A nanobody against the DUF5067 domain-containing protein of Eggerthia catenaformis

A tyrosine in one of the target's loops sits among side chains from the starting nanobody's CDR1 and CDR2, while CDR3 lies along a nearby strand. All structures and binding effects here are computed, not measured.

Target sequence: MKKILLILAILLTVGCSSKDNVKSEETYSLKEYHQIINKIQSGSVTPHKPYFQARLFYSSMNNSYRYDLIIDKPKGTYKNIKCLSYSSYKKDSYHPSLGLFDTKQYSLKSNYIDKGKSYYKGISLSGLVTKKSPLKCYFEYTDDTNQRKHFIFEVNYET

Starting nanobody: QVQLVESGGGLVQPGGSLRLSCAASGFTISRYTMGWYRQAPGKQRELVARFRRSIFTYYADSVKGRFTISGDNAKNTVYLQMNSLKPEDTAVYYCNALRSRPLDDPDGYEYWGQGTQVTVSS

In silico complex, binder last:
């Protein structure tokens, strides 16, 4: 009986502690986020032209700009996307990202949409900045051969 | 139906404290960057504080050290604790939610509350 209670307490602590799981997941995601930022700043990720459309739009706000970076029309398979848009002029928030701090998965595939399997028409990254500029985007994904890939691309804004 | 509802505004003397609440319904705050903006009469709306996942925070220089943004995921509510209030803090305070998302996600990328008045005067 005492061994059963101890096992149950251990299982509840390890398997059922939402606080410990949330803290551990956020700590890992924060480490990954900073590693991506460092890779962008150091130039250690190989630039690559994407096989999808990327368009950057700015909208004026009173002392700042909202941007929307639209990624769609994939010409291939991009599973379990992790991406981050980087601006040197962001001072008031984090760098926008998808797939880093979420429990959801995000995938894009040519001529295929299935929201139930997390295959979407496209994705957007939205942020607030003090000046308009081109953005760098870190993009990480699993390809159709189950290999994990990543690259950086730059996006000029639409006028 | 999506809503952001602010509460906790009111009249307070200089040096006093208020705690604003922003209760969200129709979406989960942990999926969004939550923020507080304020607009004084005749002024442009300005960013006060932003918060994502309890680890990314931003404060405007005018409120650093006096204001604290926080969230309670279980209550789906974001707070702004305002201490050492000054007459310059008098404004309507608005809650905002913003996120990155799939294009065909039915949930929106941005929501605004209706605002709560904060008045700091003798």
């Amino acid at each position: 009986m005492k061994k059963i209670l101890l096992i149950l307490a251990i299982l509840l602590t390890v398997g059922c502690s939402s606080k410990d799981n949330v803290k551990s997941e956020e700590t890992y995601s924060l480490k990954e986020y900073h590693q991506i930022i460092n890779k962008i700043q150091s130039g250690s990720v190989t630039p690559h032209k994407p096989y999808f459309q990327a368009r950057l739009f700015y909208s004026s706000m009173n002392n700042s700009y909202r941007y929307d970076l639209i990624i769609d029309k994939p010409k291939g398979t991009y599973k379990n996307i992790k991406c981050l848009s980087y601006s040197s002029y962001k001072k008031d928030s984090y760098h926008p990202s998808l797939g880093l701090f979420d429990t959801k998965q995000y995938s894009l595939k040519s001529n295929y949409i299935d929201k139930g399997k997390s295959y979407y028409k496209g994705i957007s990254l939205s942020g607030l900045v003090t000046k308009k500029s081109p953005l760098k985007c870190y993009f990480e994904y699993t390809d159709d051969t189950n290999q994990r890939k990543h690259f950086i691309f730059e996006v000029n804004y639409e006028t | 139906q999506v809503q952001l509802v602010e509460s906790g505004g009111g009249l307070v003397q200089p040096g006093g404290s208020l705690r604003l609440s922003c209760a969200a319904s129709g979406f989960t705050i942990s999926r969004y960057t939550m923020g507080w903006y304020r607009q004084a009469p005749g002024k442009q709306r300005e960013l006060v504080a932003r918060f994502r996942r309890s680890i990314f925070t931003y404060y405007a220089d005018s409120v650093k050290g006096r204001f604290t943004i926080s969230g309670d995921n279980a209550k789906n509510t974001v707070y702004l604790q305002m201490n050492s209030l000054k007459p310059e803090d008098t404004a309507v305070y608005y809650c905002n939610a913003l996120r990155s998302r799939p294009l065909d996600d039915p949930d929106g990328y941005e929501y605004w509350g209706q605002g709560t008045q904060v008045t700091v005067s003798s």

Numbering runs sequentially along each chain, without an antibody scheme. Mutations are always in the nanobody, and each variant is compared with the working design, the best so far.

Would Ser100→Ile, Leu103→Pro and Tyr109→Leu in CDR3 make predicted binding weaker or stronger?

Result: Much weaker, most likely. No reliable complex emerges, and the starting design stays. Ser100 and Leu103 originally hydrogen-bond to the target backbone at Ser126 and Gly122, and Tyr109 rests against target Arg66. Isoleucine lacks a hydroxyl and proline a backbone NH, so lost hydrogen bonds are a plausible cause.

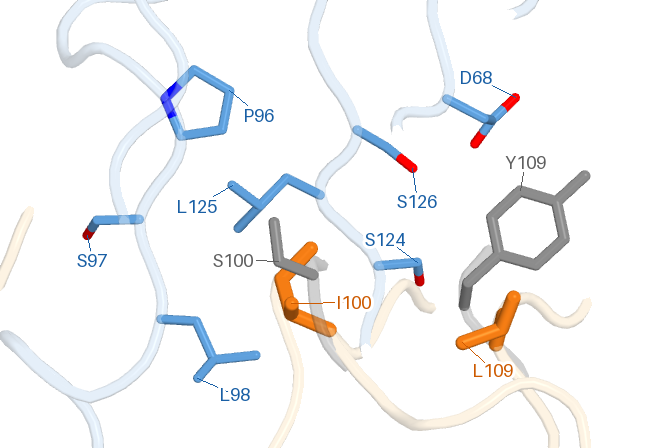
Ser100→Ile and Tyr109→Leu near target Asp68, Ser124 and Ser126, with old side chains gray, new ones orange and target residues blue. Dashes in these pictures mark polar contacts in a single prediction; the description keeps to bonds found in a majority of the models.

Would Ser54→Glu in CDR2 with Leu98→Ile in CDR3 count as affinity-maturing?

Result: No, predicted affinity erodes, and both are dropped. Position 54 makes no lasting contact either way. Ile98 sits closer against target Ser126, but the nanobody's Ser100 shifts its hydrogen bond from that residue's backbone to target Ser97, which may be unfavorable.

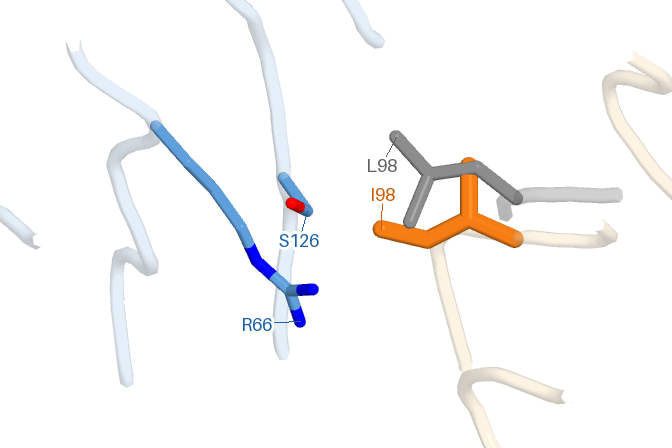
Leu98→Ile beside target Arg66 and Ser126.

Is Thr33→Leu in CDR1 with Phe56→Trp in CDR2 a gain, a loss or neutral for binding?

Result: A predicted loss, so neither is kept. Leu33 touches target Tyr94 without threonine's hydrogen bond. Phe56 nestles among target Leu30, Tyr33, Tyr94 and Phe101, whereas Trp56 keeps only Tyr94 and picks up Asp92. The larger ring may not fit this hydrophobic cluster.

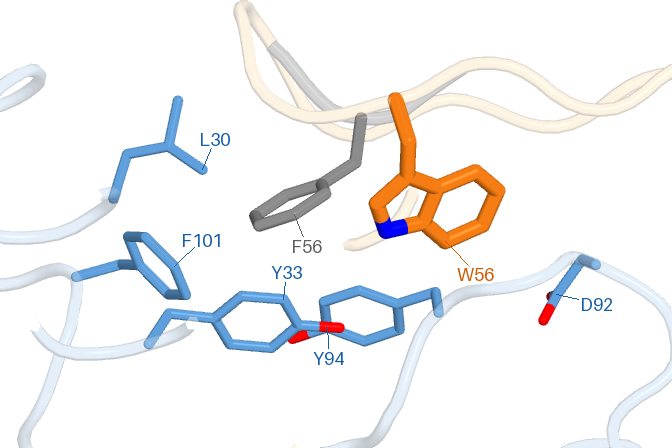
Phe56→Trp with target Leu30, Tyr33, Asp92, Tyr94 and Phe101.

Is Tyr109→Glu a mutation you would regret ordering?

Result: No, predicted binding improves, and Glu109 enters the working design. It retains tyrosine's contact with target Arg66 and adds a salt bridge. That may help, although it also brings a negative charge near target Asp68.

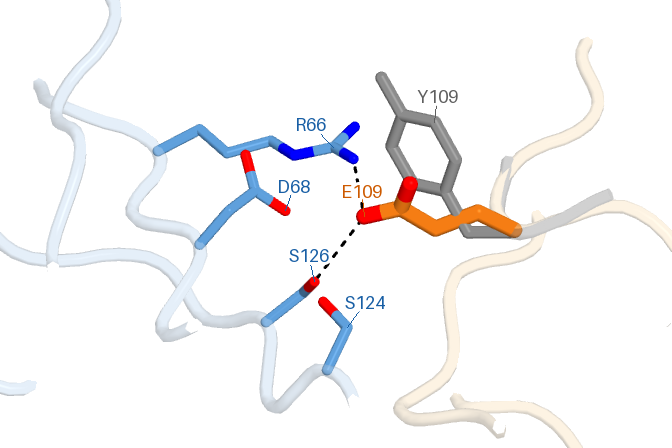
Tyr109→Glu beside target Arg66 and Asp68.

Would a variant with Arg52→Thr and Ser54→Thr in CDR2, plus Leu103→Pro, bind more weakly or more strongly?

Result: Far more weakly, by prediction, and it is discarded. The complex cannot be modelled with confidence. Arg52 had hydrogen-bonded to target Tyr94, and Leu103 had paired with the backbone of target Gly122. Proline again falls under suspicion, though it is never tested alone.

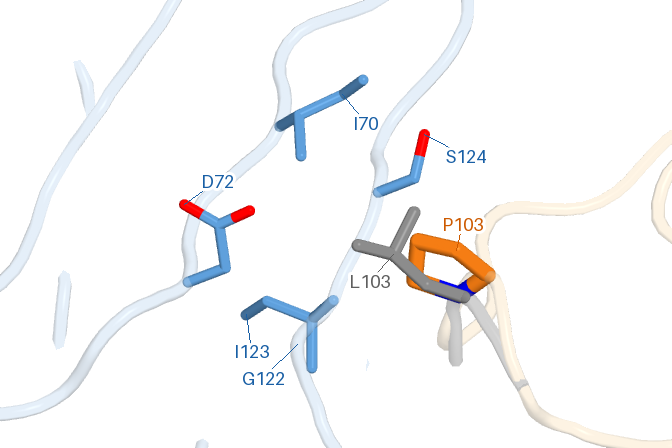
Leu103→Pro near target Ile70, Gly122 and Ile123.

Does Leu103→Arg mature affinity?

Result: No, computed affinity falls, and leucine stays. Arginine preserves the backbone bond to target Gly122 and the contacts with target Ile70 and Ile123. However, it puts a charge on a hydrophobic patch close to target Arg55, which probably repels it.

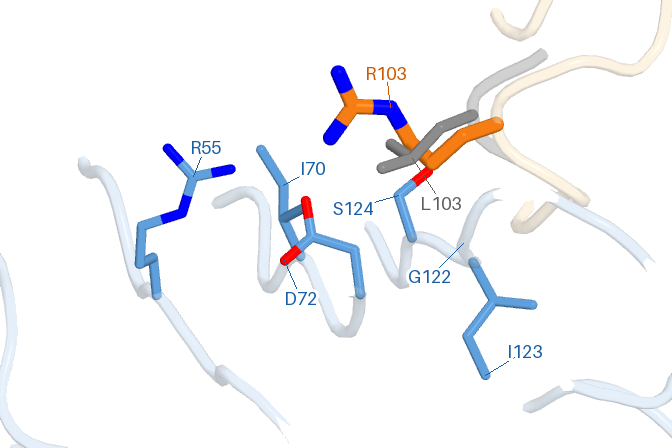
Leu103→Arg with target Arg55, Ile70 and Ile123.

How would you label Thr33→Val with CDR2's Thr57→Ile and Tyr58→Phe: gain, loss or neutral?

Result: A predicted gain, and all three carry forward. Val33 stays against target Tyr94. Position 57 goes from grazing target Ser93 to bonding with it through the nanobody backbone, and the ring at 58 moves from Ser93 to target Asp92. A better fit along this loop is plausible, but no single mutation can be credited.

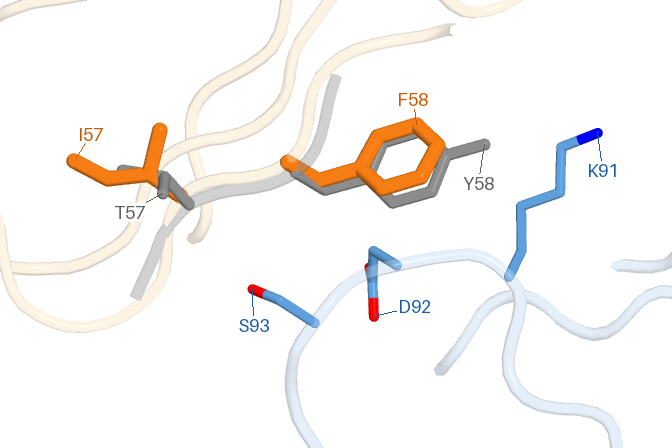
Tyr58→Phe and Thr57→Ile along target Lys91, Asp92 and Ser93.

Would you regret ordering Arg52→Phe?

Result: No, modelled binding improves, and Phe52 is kept. In the working design, arginine only brushes target Phe101. Phenylalanine lies against both Phe101 and target Tyr94, suggesting that this aromatic surface prefers a ring to a flexible, charged chain.

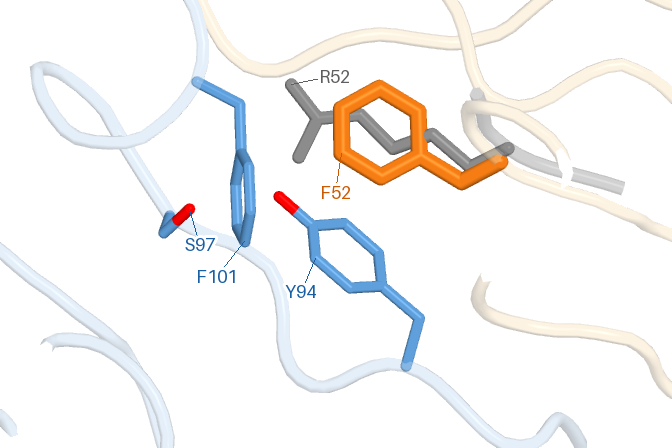
Arg52→Phe beside target Tyr94 and Phe101.

Do Val33→Thr, CDR2's Arg53→Thr and Phe58→Ser together weaken or strengthen binding?

Result: They most likely weaken it, by prediction, and are set aside. Thr33 hydrogen-bonds to target Tyr94, but Thr53 loses arginine's salt bridge to target Glu26 and its hold on target Phe101. Ser58 trades target Lys91 and Asp92 for Ser93. The shorter side chains apparently give up too much.

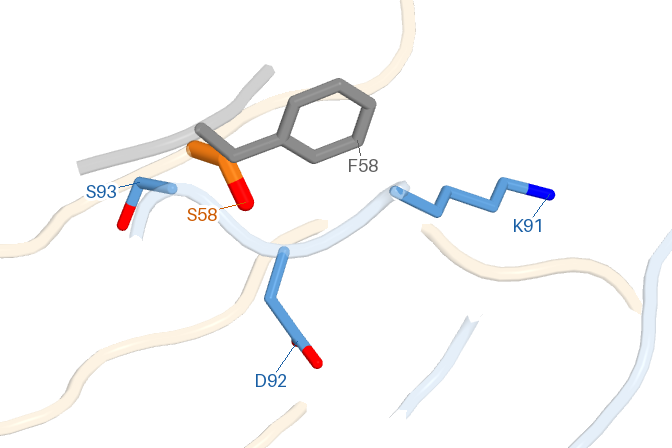
Phe58→Ser near target Lys91, Asp92 and Ser93.

Would Ile57→Phe with Glu109→Ser be considered affinity-maturing?

Result: Yes, predicted affinity rises, and both join the working design. Phe57 keeps the backbone bond to target Ser93. Ser109 hardly reaches the target, giving up the Arg66 salt bridge but also ending the repulsion from target Asp68. The contacts do not clearly explain the gain, but that bridge appears dispensable.

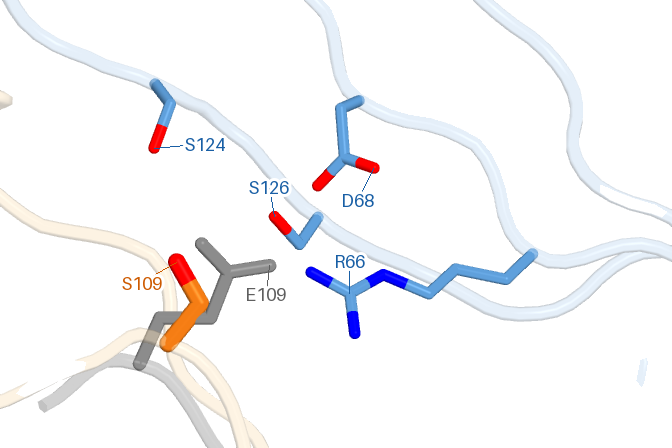
Glu109→Ser near target Arg66 and Asp68.

Should Leu103→Tyr be labelled a gain, a loss or neutral?

Result: A computed loss, so leucine remains. Tyrosine keeps leucine's contacts, reaches target Lys121 and hydrogen-bonds to target Asp72. These additions do not explain the decline; perhaps the ring is too bulky here.

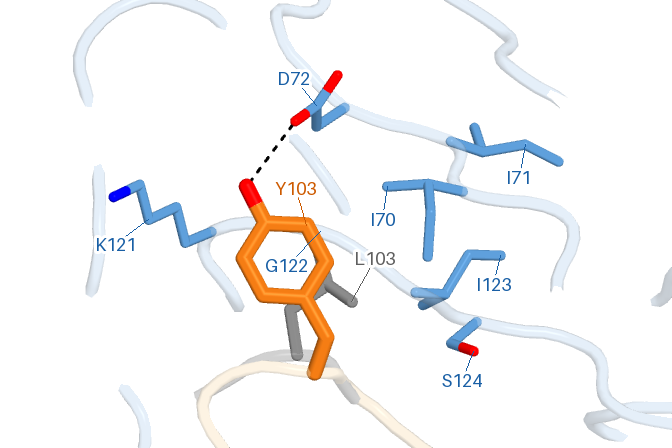
Leu103→Tyr with target Ile70, Asp72, Lys121 and Ile123.

Is Leu103→Asp with neighboring Asp104→Gln an order you would regret?

Result: Probably, since predicted binding worsens, and neither is retained. Asp103 keeps the bond to target Gly122 but leaves target Ile70 and Ile123. Gln104 keeps its backbone bond to target Lys115 but loses target Tyr120 and Lys121. CDR3 seems to lose much of its grip.

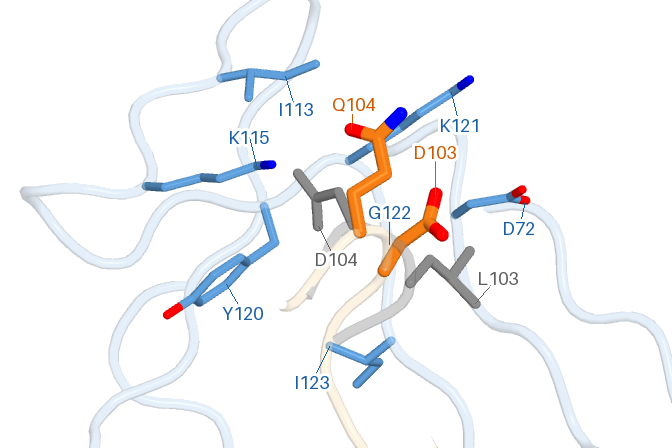
Leu103→Asp and Asp104→Gln near target Lys115, Tyr120, Lys121 and Ile123.

Would Arg50→Trp and Ile55→Met in CDR2, with Pro102→Phe in CDR3, give weaker or stronger binding?

Result: Weaker, the prediction says, and the working design stands. Met55 adds target Phe101 to its contact with target Leu30, and Phe102 adds target Lys104 to Tyr106 and Tyr120. Trp50 reaches target Tyr94 but forfeits arginine's salt bridge to target Asp92, and the nanobody's Phe57 loses its backbone bond. Those polar losses may outweigh the extra packing.

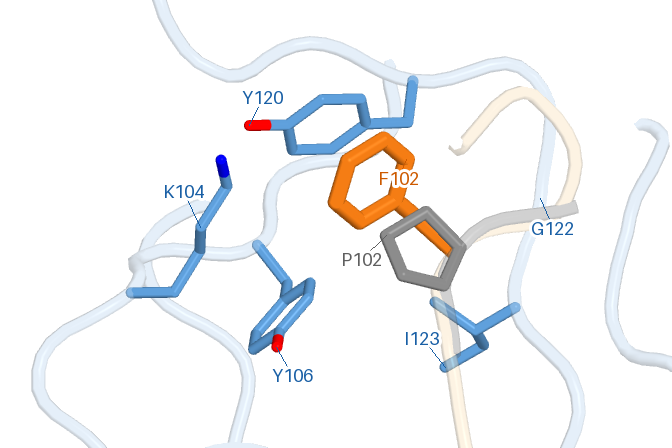
Pro102→Phe beside target Lys104, Tyr106 and Tyr120.

Is Ser100→Val an affinity-maturing mutation?

Result: No, predicted affinity drops sharply, and serine stays. Valine still touches target Leu125 and adds target Leu98, but cannot hydrogen-bond to the backbone of target Ser126. A small hydroxyl-bearing side chain seems important here, consistent with the earlier Ile100 variant.

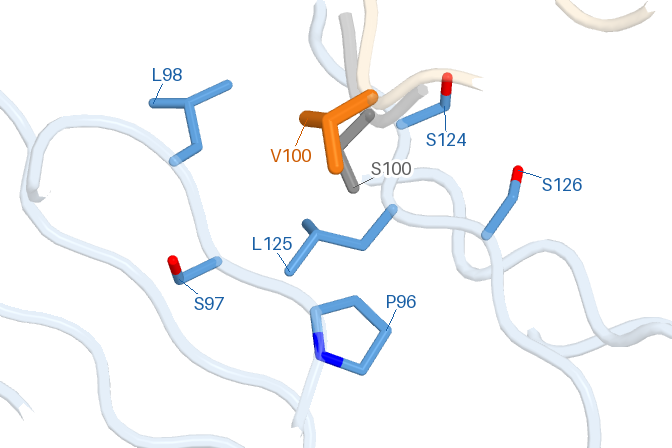
Ser100→Val with target Leu98, Leu125 and Ser126.

Where does Arg50→Leu with Phe58→Gln fall: gain, loss or neutral?

Result: A modelled loss, and both are rejected. Gln58 keeps its contacts with target Lys91 and Asp92 and adds a hydrogen bond to Asp92's backbone. Leu50 loses the Asp92 salt bridge and the contact with target Leu128. Both replacements of Arg50 accompany a decline, suggesting its charge matters, though neither is tested alone.

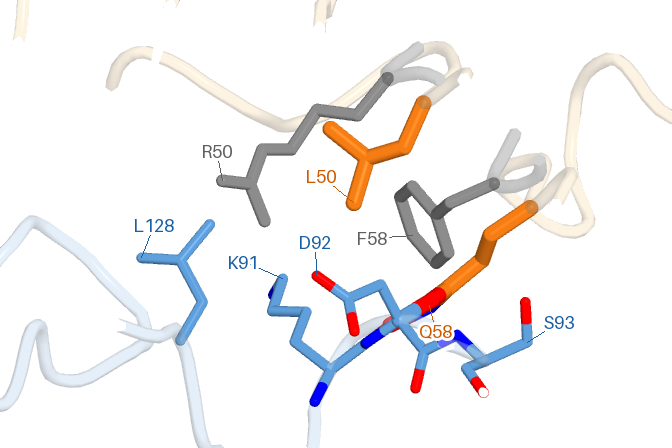
Phe58→Gln and Arg50→Leu near target Lys91, Asp92 and Leu128.

The best design overall carries Thr33→Val, Arg52→Phe, Thr57→Phe, Tyr58→Phe and Tyr109→Ser. It is predicted to bind far better than the start, with a confidently modelled interface.

Final nanobody: QVQLVESGGGLVQPGGSLRLSCAASGFTISRYVMGWYRQAPGKQRELVARFFRSIFFFYADSVKGRFTISGDNAKNTVYLQMNSLKPEDTAVYYCNALRSRPLDDPDGSEYWGQGTQVTVSS

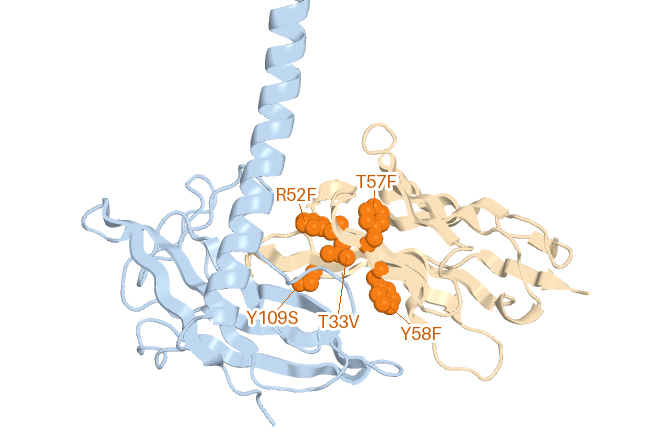
The final complex, with the target pale blue, the nanobody pale orange and mutated side chains as orange spheres.

The predictions favor hydrophobic side chains around target Tyr94 and Phe101, particularly the nanobody's Phe52 and Phe56, with Val33 alongside. Although the evidence comes from combined mutations, they also favor keeping Arg50 opposite target Asp92, Arg53 against target Phe101, and phenylalanines at 57 and 58 along the target's Lys91 to Ser93 loop.

In CDR3, they favor Ser100 bonding to the target backbone, Leu103 covering target Ile70 and Ile123, and Asp104 beside target Lys115 and Lys121. Position 109 can be small, with the nanobody's Glu110 pairing with target Arg66. They disfavor branched hydrophobic residues at 100, charged or aromatic residues at 103, and probably proline at 103 and tryptophan at 56.